Scientist: This site mixes greasy side chains with exposed backbone along strands and loops. How does a nanobody cover the nonpolar parts while satisfying the polar groups among them? The target is a beta-glucuronidase C-terminal domain-containing protein from Polyporales, possibly just one domain of it.

Target sequence: MAPLLILPNPRTVMASYYGGILVNNFIGSSGSAEIVELTIPDDNVSGYAAFEGNVLKRAVFINMHAWLLSSTGTRPFVHIDLLSTFSSKTASAKRLIINHADDTQNLTFAGQSFETSDARPTGKISQETIDLTKGLDIRSTEAVLLSF

Starting nanobody: QVQLQESGGGLVQAGGSLRLSCAASGRTYGYNFTGWFRQAPGKEREFVAAINTNGTYIKYVDSVKGRFTISRDNSKNTVYLEMNSLKPEDTAVYYCGAGWLVGSPVNTPSYYKYWGQGTQVTVSS

Folding the sequences together gives this model.
């Protein structure tokens, strides 16, 4: 069973839609992805790795700490130490950006908006190269998909 | 999914040597660390040594440094613990564990998802 993305406000239609986008990107199109759960020392962070054959292809990290419209101050991050986690030293990252857990609009995945009349994404794909030896920062309520 | 089998335990005189093996089968790409732990009667399982899958990270508990060596043979999916200069205090059931650990100390047993059944090591004085 593929992992299910769980967002802090499940009543929002737009968050459920972006969860599906994240899961589809994580699973990939091969039809052969096998999923390994990662052990992370933060109860509100989940992580999974996808293998095709015996080759690591993707990993996803989800920061389930809530950041609400009512929240004030500096938005927290979780820092994930990846120094000994993967054999690769770099990965390409696509981010699920959610401004507040209780938002109903203005979400993006990899810089693209899916809030369109024909359900086609708009915007250029945005991804970054991550130096895994420096770890990974994930804002509250957001997720990161790594590709290897 | 991943099955682990320890072997190589036994009875040995103080100052002697043993080599433990932890053979992995099943989905052997599904973890990044193998650790050795030991449990003496009435005590909690304690960390001994750990090695990652490519051998670039190794950690020992201080009490075994210089006496024990952890290594792996990826062609056999097997991790070894070579134990030299054994002391009565090393007497315990030795377990190997495996898991996909992210950013945590490798010496924490709860982070290892898969465990073997254990092998007894007894060091007589």
């Amino acid at each position: 069973m593929a992992p299910l993305l769980i967002l802090p406000n499940p009543r929002t239609v737009m968050a459920s839609y972006y969860g599906g986008i994240l899961v589809n990107n994580f699973i990939g199109s091969s039809g052969s992805a096998e999923i390994v759960e990662l052990t992370i020392p933060d109860d509100n962070v989940s992580g999974y790795a996808a293998f095709e054959g015996n080759v690591l292809k993707r990993a996803v990290f989800i920061n389930m700490h809530a950041w609400l419209l009512s929240s004030t101050g500096t938005r927290p991050f979780v820092h994930i130490d990846l120094l000994s986690t993967f054999s690769s030293k770099t990965a390409s990252a696509k981010r699920l950006i959610i401004n507040h857990a209780d938002d109903t609009q203005n979400l993006t995945f990899a810089g693209q908006s899916f809030e369109t009349s024909d359900a086609r994404p708009t915007g250029k794909i945005s991804q970054e190269t991550i130096d895994l030896t420096k770890g990974l920062d994930i804002r509250s309520t957001e997720a990161v998909l790594l590709s290897f | 999914q991943v099955q682990l089998q320890e072997s190589g335990g036994g009875l040995v005189q103080a100052g002697g040597s043993l080599r433990l093996s932890c053979a992995a089968s099943g989905r052997t790409y599904g973890y990044n660390f193998t650790g050795w732990f030991r449990q003496a009667p009435g005590k909690e399982r304690e960390f001994v040594a750990a090695i990652n899958t490519n051998g670039t990270y190794i950690k020992y508990v201080d009490s075994v440094k210089g006496r024990f060596t952890i290594s792996r043979d990826n062609s056999k999916n097997t991790v070894y613990l070579e134990m030299n200069s054994l002391k009565p205090e090393d007497t315990a059931v030795y377990y190997c564990g495996a898991g996909w650990l992210v950013g945590s100390p490798v010496n924490t047993p709860s982070y290892y998802k898969y465990w073997g059944q254990g092998t007894q090591v007894t060091v007589s004085s």

Colleague: Every structure and outcome here is computed, and none is measured in a lab. Numbering runs sequentially along each chain, without an antibody scheme. Each step alters the nanobody and is compared with the reference, the best design so far.

Scientist: How does p.Asn32Asp in CDR1, together with p.Leu101Phe in CDR3, rank against the starting design?

Colleague: Below it in predicted binding, so both are dropped. Asn32 hydrogen-bonds to the backbone of target Thr85, whereas Asp only grazes target Ser84, perhaps because a carboxylate cannot donate that bond. Phe101 rests against target Thr39, which Leu only brushes. The two effects cannot be separated.

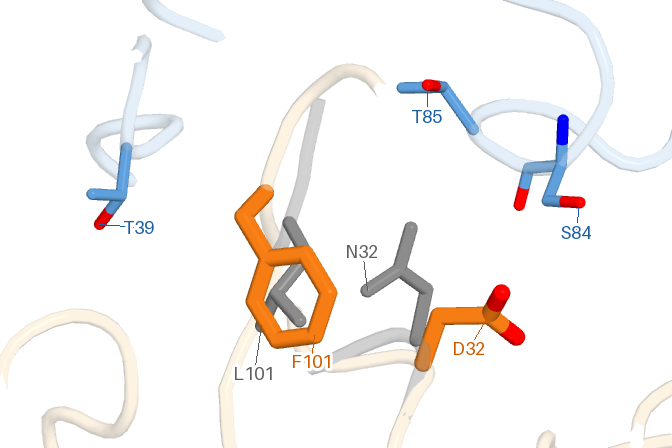
Substitutions p.Asn32Asp and p.Leu101Phe near target Thr39, Ser84 and Thr85, with old side chains gray, new ones orange and target residues blue. Each close-up shows one of several predicted models, with close polar atoms joined by dashes; only those that persist from model to model count as bonds in the text.

Scientist: Does p.Asn54Leu in CDR2, with p.Trp100Phe in CDR3, enhance affinity?

Colleague: Yes, the prediction improves, and this becomes the reference. Leu54 settles against target Ser87, which Asn hardly reaches. Phe100 gives up tryptophan's hydrogen bond to the target's Thr85 backbone, but keeps its contacts with Leu38, Phe51 and Phe86 and adds Val36. Better nonpolar packing may explain the gain, though neither substitution can be credited alone.

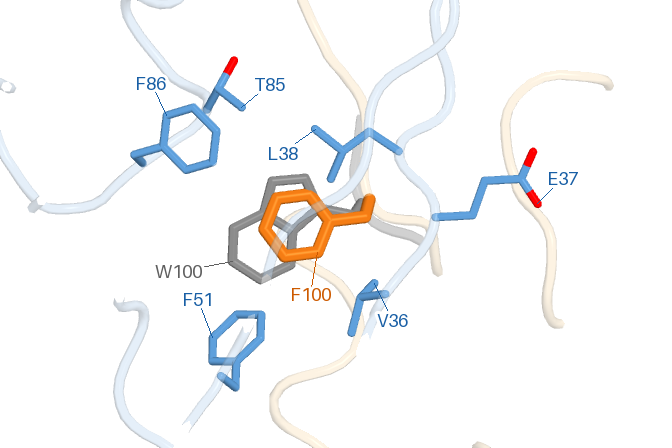
Substitution p.Trp100Phe beside target Val36, Leu38, Phe51, Thr85 and Phe86.

Scientist: Would p.Phe100Leu help or hurt?

Colleague: It is predicted to hurt badly, so Phe stays. The ring lies against four hydrophobic target residues while its backbone pairs with target Thr39. With Leu, no reliable binding arrangement emerges. Since both Trp and Phe fit, this patch probably needs a broad aromatic face.

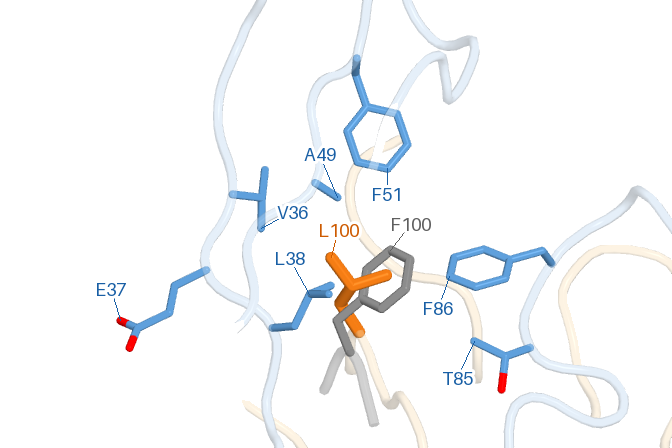
Substitution p.Phe100Leu among target Val36, Leu38, Phe51 and Phe86.

Scientist: Are p.Arg27Ile in CDR1 and p.Val102Asp in CDR3 worth keeping?

Colleague: No, predicted binding falls sharply, and the nanobody's placement becomes uncertain. In the reference, Arg27 hydrogen-bonds to the target's Ile35 backbone, and Val102 nestles against its Leu38, Ile40 and Phe61. Burying a charge there is likely costly, but Ile also lacks arginine's donors, so either could contribute.

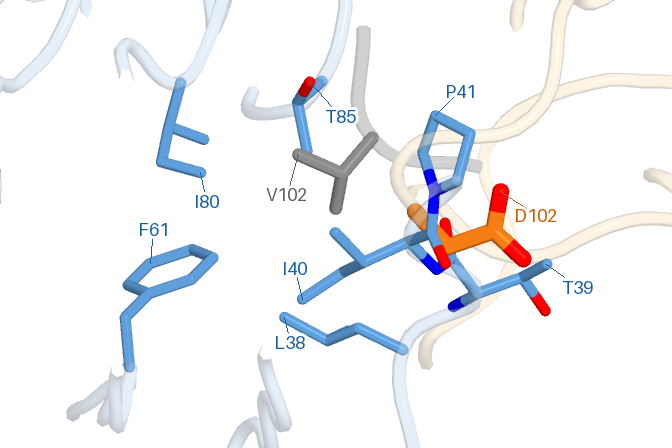
Substitution p.Val102Asp, laid onto the earlier design's pose, near target Leu38, Ile40 and Phe61.

Scientist: Where does p.Gly30Glu in CDR1 rank?

Colleague: About level with the reference in predicted binding, and it is not adopted. Glu leans on target Val36, which Gly scarcely meets, but binder Arg27 loses its bond to target Ile35. The gain and loss may cancel.

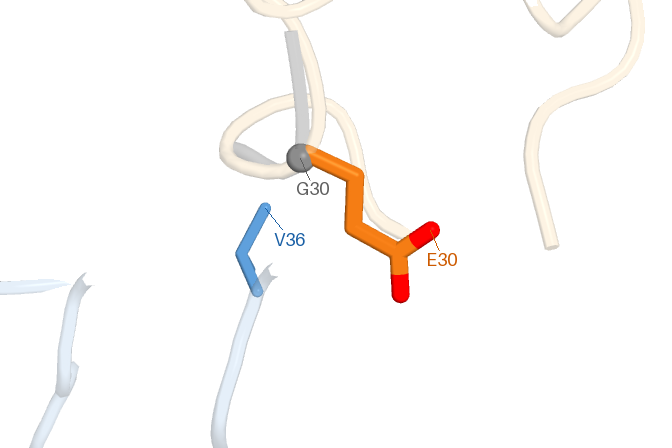
Substitution p.Gly30Glu next to target Val36.

Scientist: Does p.Asn32Leu raise affinity?

Colleague: No, predicted affinity is diminished, so Asn stays. Leu cannot make the hydrogen bond to target Thr85 and finds no lasting contact. Binder Tyr31 and Asn52 gain contacts, while Arg27, Tyr29 and Phe100 each lose one. As with Asp, the missing amide donor may be what matters.

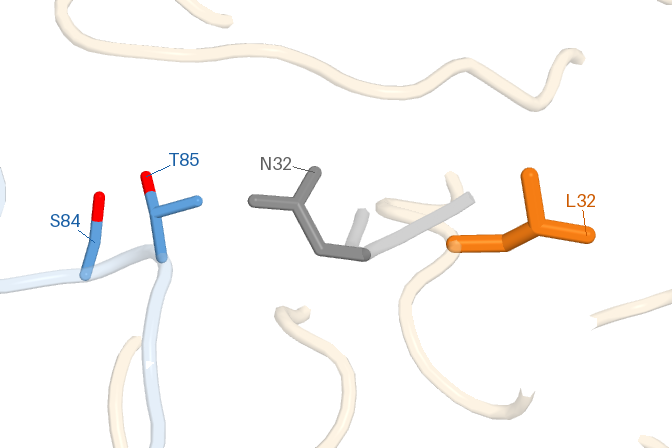
Substitution p.Asn32Leu near target Ser84 and Thr85.

Scientist: Does p.Tyr57Arg in CDR2 help or hurt?

Colleague: Neither, really, in the prediction, so Tyr remains. Its ring sits on target Ser84, whereas Arg only skims Leu83 and Ser84. Binder Phe33 also leaves that serine, but CDR3 gains backbone hydrogen bonds with target Thr39, which may compensate.

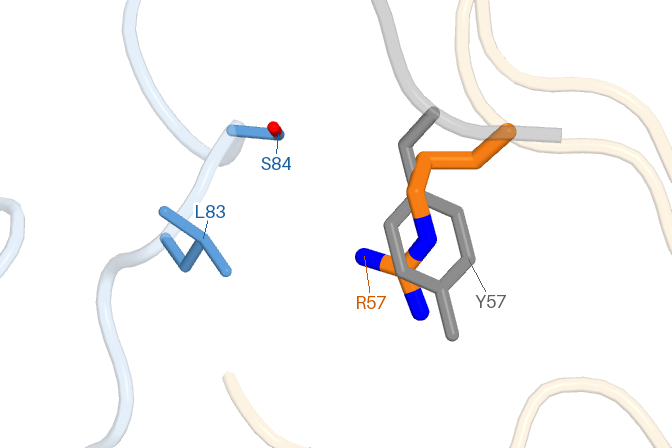
Substitution p.Tyr57Arg beside target Leu83 and Ser84.

Scientist: Would p.Gly103Leu with p.Tyr111Gly, both in CDR3, be worth adopting?

Colleague: No, expected binding declines steeply, leaving no dependable model of the complex. In the reference, Gly103 pairs backbone to backbone with target Asp81, and Tyr111 covers target Thr39 and Pro41. Leu may crowd a close approach while Gly removes that cover, but this step cannot divide the blame.

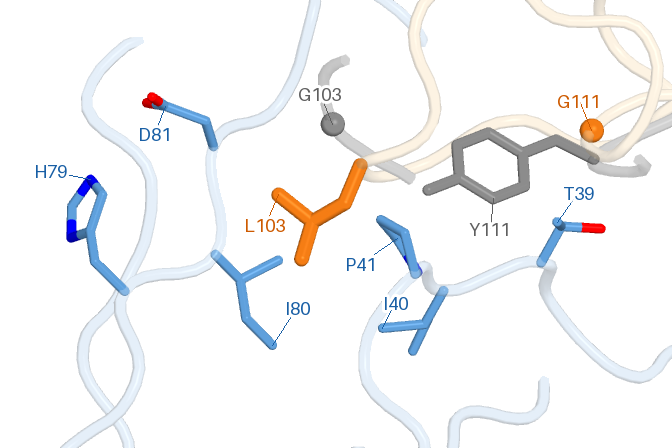
Substitutions p.Gly103Leu and p.Tyr111Gly near target Thr39, Pro41, Ile80 and Asp81.

Scientist: How does p.Tyr29Leu in CDR1 compare?

Colleague: It falls below the reference in predicted binding and is set aside. Tyr hydrogen-bonds to target Glu34 and touches the target's Val36, Phe51 and Asn54. Leu keeps only the last two. Despite new contacts elsewhere, the ring's reach and its hydroxyl are apparently missed.

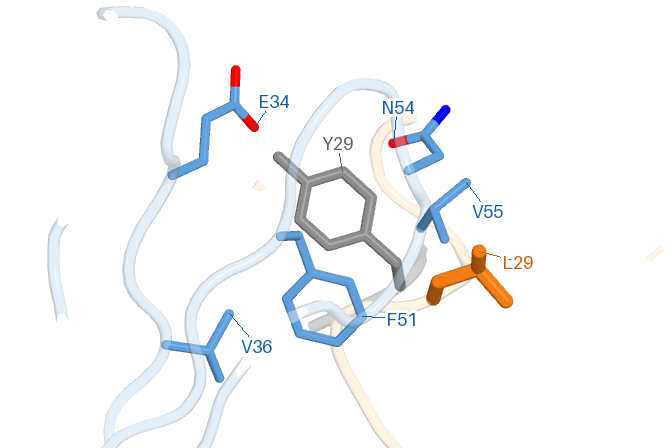
Substitution p.Tyr29Leu among target Glu34, Val36, Phe51 and Asn54.

Scientist: Does p.Tyr111Leu strengthen binding?

Colleague: No, predicted affinity is comparable, and Tyr stays. Leu still meets target Thr39 but loses Pro41. That suggests the ring is dispensable here, though it does not show that the position can do without a side chain.

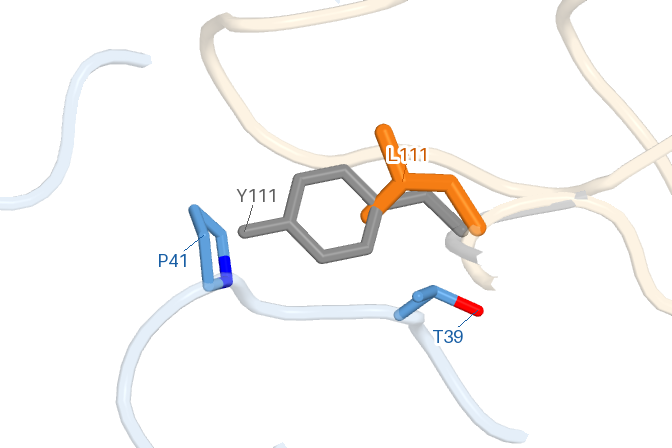
Substitution p.Tyr111Leu beside target Thr39 and Pro41.

Scientist: What about p.Gly30Ala: help or hurt?

Colleague: It is predicted to help, and the reference now includes it. The methyl group turns a glancing contact with target Val36 into real packing. Unlike Glu, Ala achieves this without costing binder Arg27 its hydrogen bond, so a small, neutral group seems to suit the space.

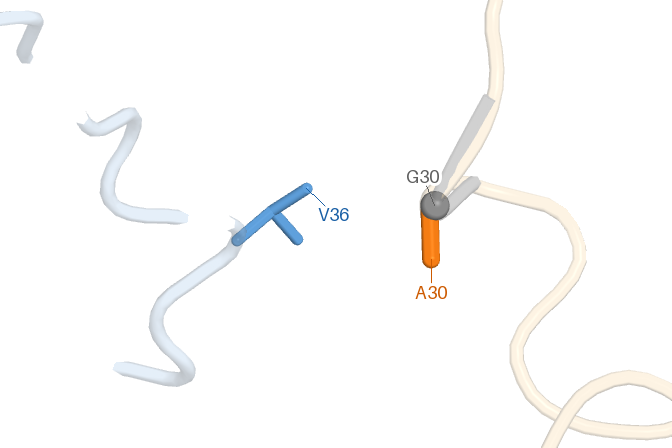
Substitution p.Gly30Ala next to target Val36.

Scientist: Is p.Ser104Arg in CDR3 worth keeping?

Colleague: Yes, modelled binding improves, and it joins the reference. Ser merely brushes target Ser84. Arg lies along the target's Leu83 and Ser84 and hydrogen-bonds to the latter. A long chain with a polar tip plausibly suits this partly greasy, partly polar loop.

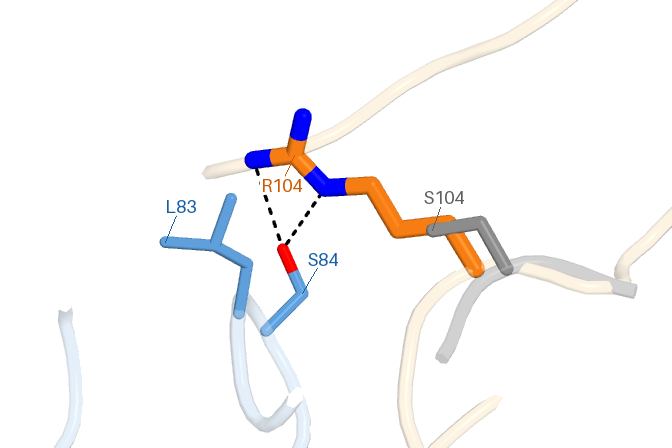
Substitution p.Ser104Arg beside target Leu83 and Ser84.

Scientist: Where would p.Leu101Val rank?

Colleague: Below the reference in predicted binding, so Leu is retained. Both side chains make only faint contact with target Thr39 and Thr85, so the contacts do not explain the decline.

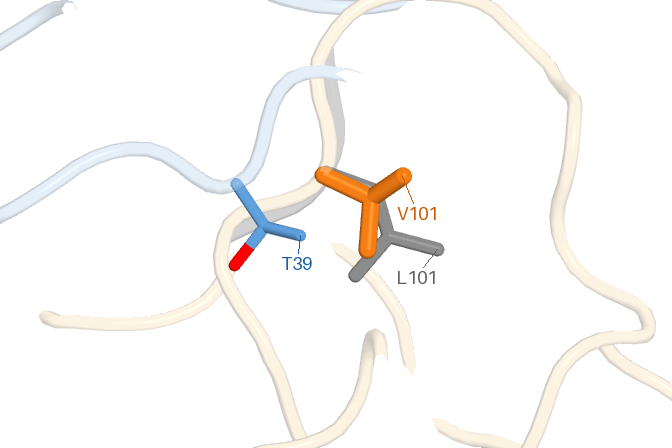
Substitution p.Leu101Val near target Thr39.

Scientist: Does p.Arg104Phe give higher affinity?

Colleague: No, the computed affinity is lower, and Arg stays. Phe still covers target Leu83 and Ser84 but cannot make the hydrogen bond, and binder Pro105 loses touch with target Pro41. Taken with the Ser result, this suggests that reach and a polar tip both matter.

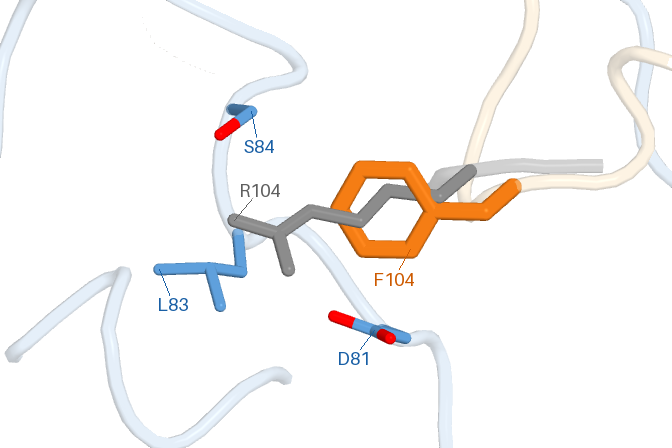
Substitution p.Arg104Phe near target Asp81, Leu83 and Ser84.

Scientist: Would p.Gly103Ser help the interaction or hurt it?

Colleague: Hurt it, by the prediction, so Gly is kept. The glycine backbone hydrogen-bonds to target Asp81 and Thr85, and Ser trades both bonds for contact with target Pro41. Binder Phe100 and Val102 lose target Phe86 and Phe61, respectively, although binder Arg27 gains a salt bridge to target Glu34. Even a small side chain appears to unseat this loop, which would also fit the Leu variant.

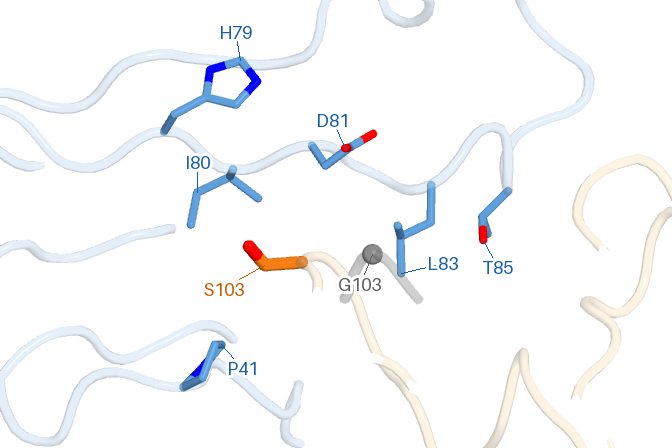
Substitution p.Gly103Ser near target Pro41, Asp81 and Thr85.

Scientist: Which design comes out best overall?

Colleague: The one carrying p.Gly30Ala, p.Asn54Leu, p.Trp100Phe and p.Ser104Arg. Its predicted binding is far better than the starting design's, and its interface is modelled with confidence.

Final nanobody: QVQLQESGGGLVQAGGSLRLSCAASGRTYAYNFTGWFRQAPGKEREFVAAINTLGTYIKYVDSVKGRFTISRDNSKNTVYLEMNSLKPEDTAVYYCGAGFLVGRPVNTPSYYKYWGQGTQVTVSS

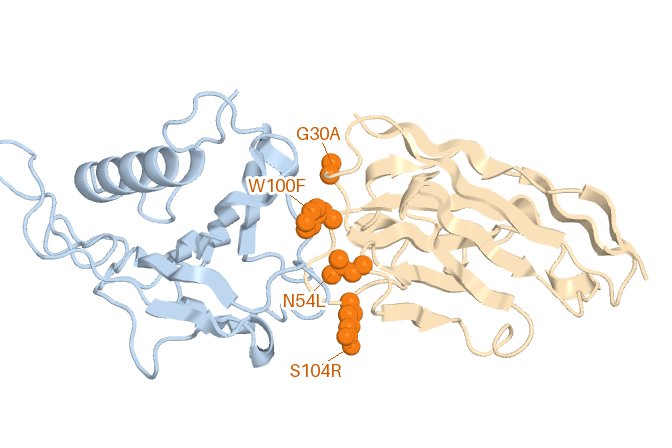
The whole final complex, with the target pale blue, the nanobody pale orange and side chains that differ from the start as orange spheres.

Scientist: So what does this target want from a binder?

Colleague: The predictions favor a CDR3 that combines hydrophobic packing with backbone pairing. That means an aromatic ring at binder position 100 against the target's Val36, Leu38, Phe51 and Phe86, and probably a nonpolar residue at 102 against its Leu38, Ile40 and Phe61. Both positions pair with the target's Thr39 backbone. Gly103 appears to let the loop reach target Asp81, and Arg104 offers both packing and a hydrogen bond at target Ser84.

Around that core, they favor the binder's Tyr29, a small Ala30 against target Val36, and the Asn32 amide for the target's Thr85 backbone. Leu54 belongs to the best design, though its own contribution is unresolved, while positions 57 and 111 tolerate some change. They argue against Leu in place of the ring at 29 or 100, Val at 101, a side chain at 103, and purely hydrophobic replacements at 32 or 104. A charge at 102 is probably best avoided too, although it appears only alongside another substitution.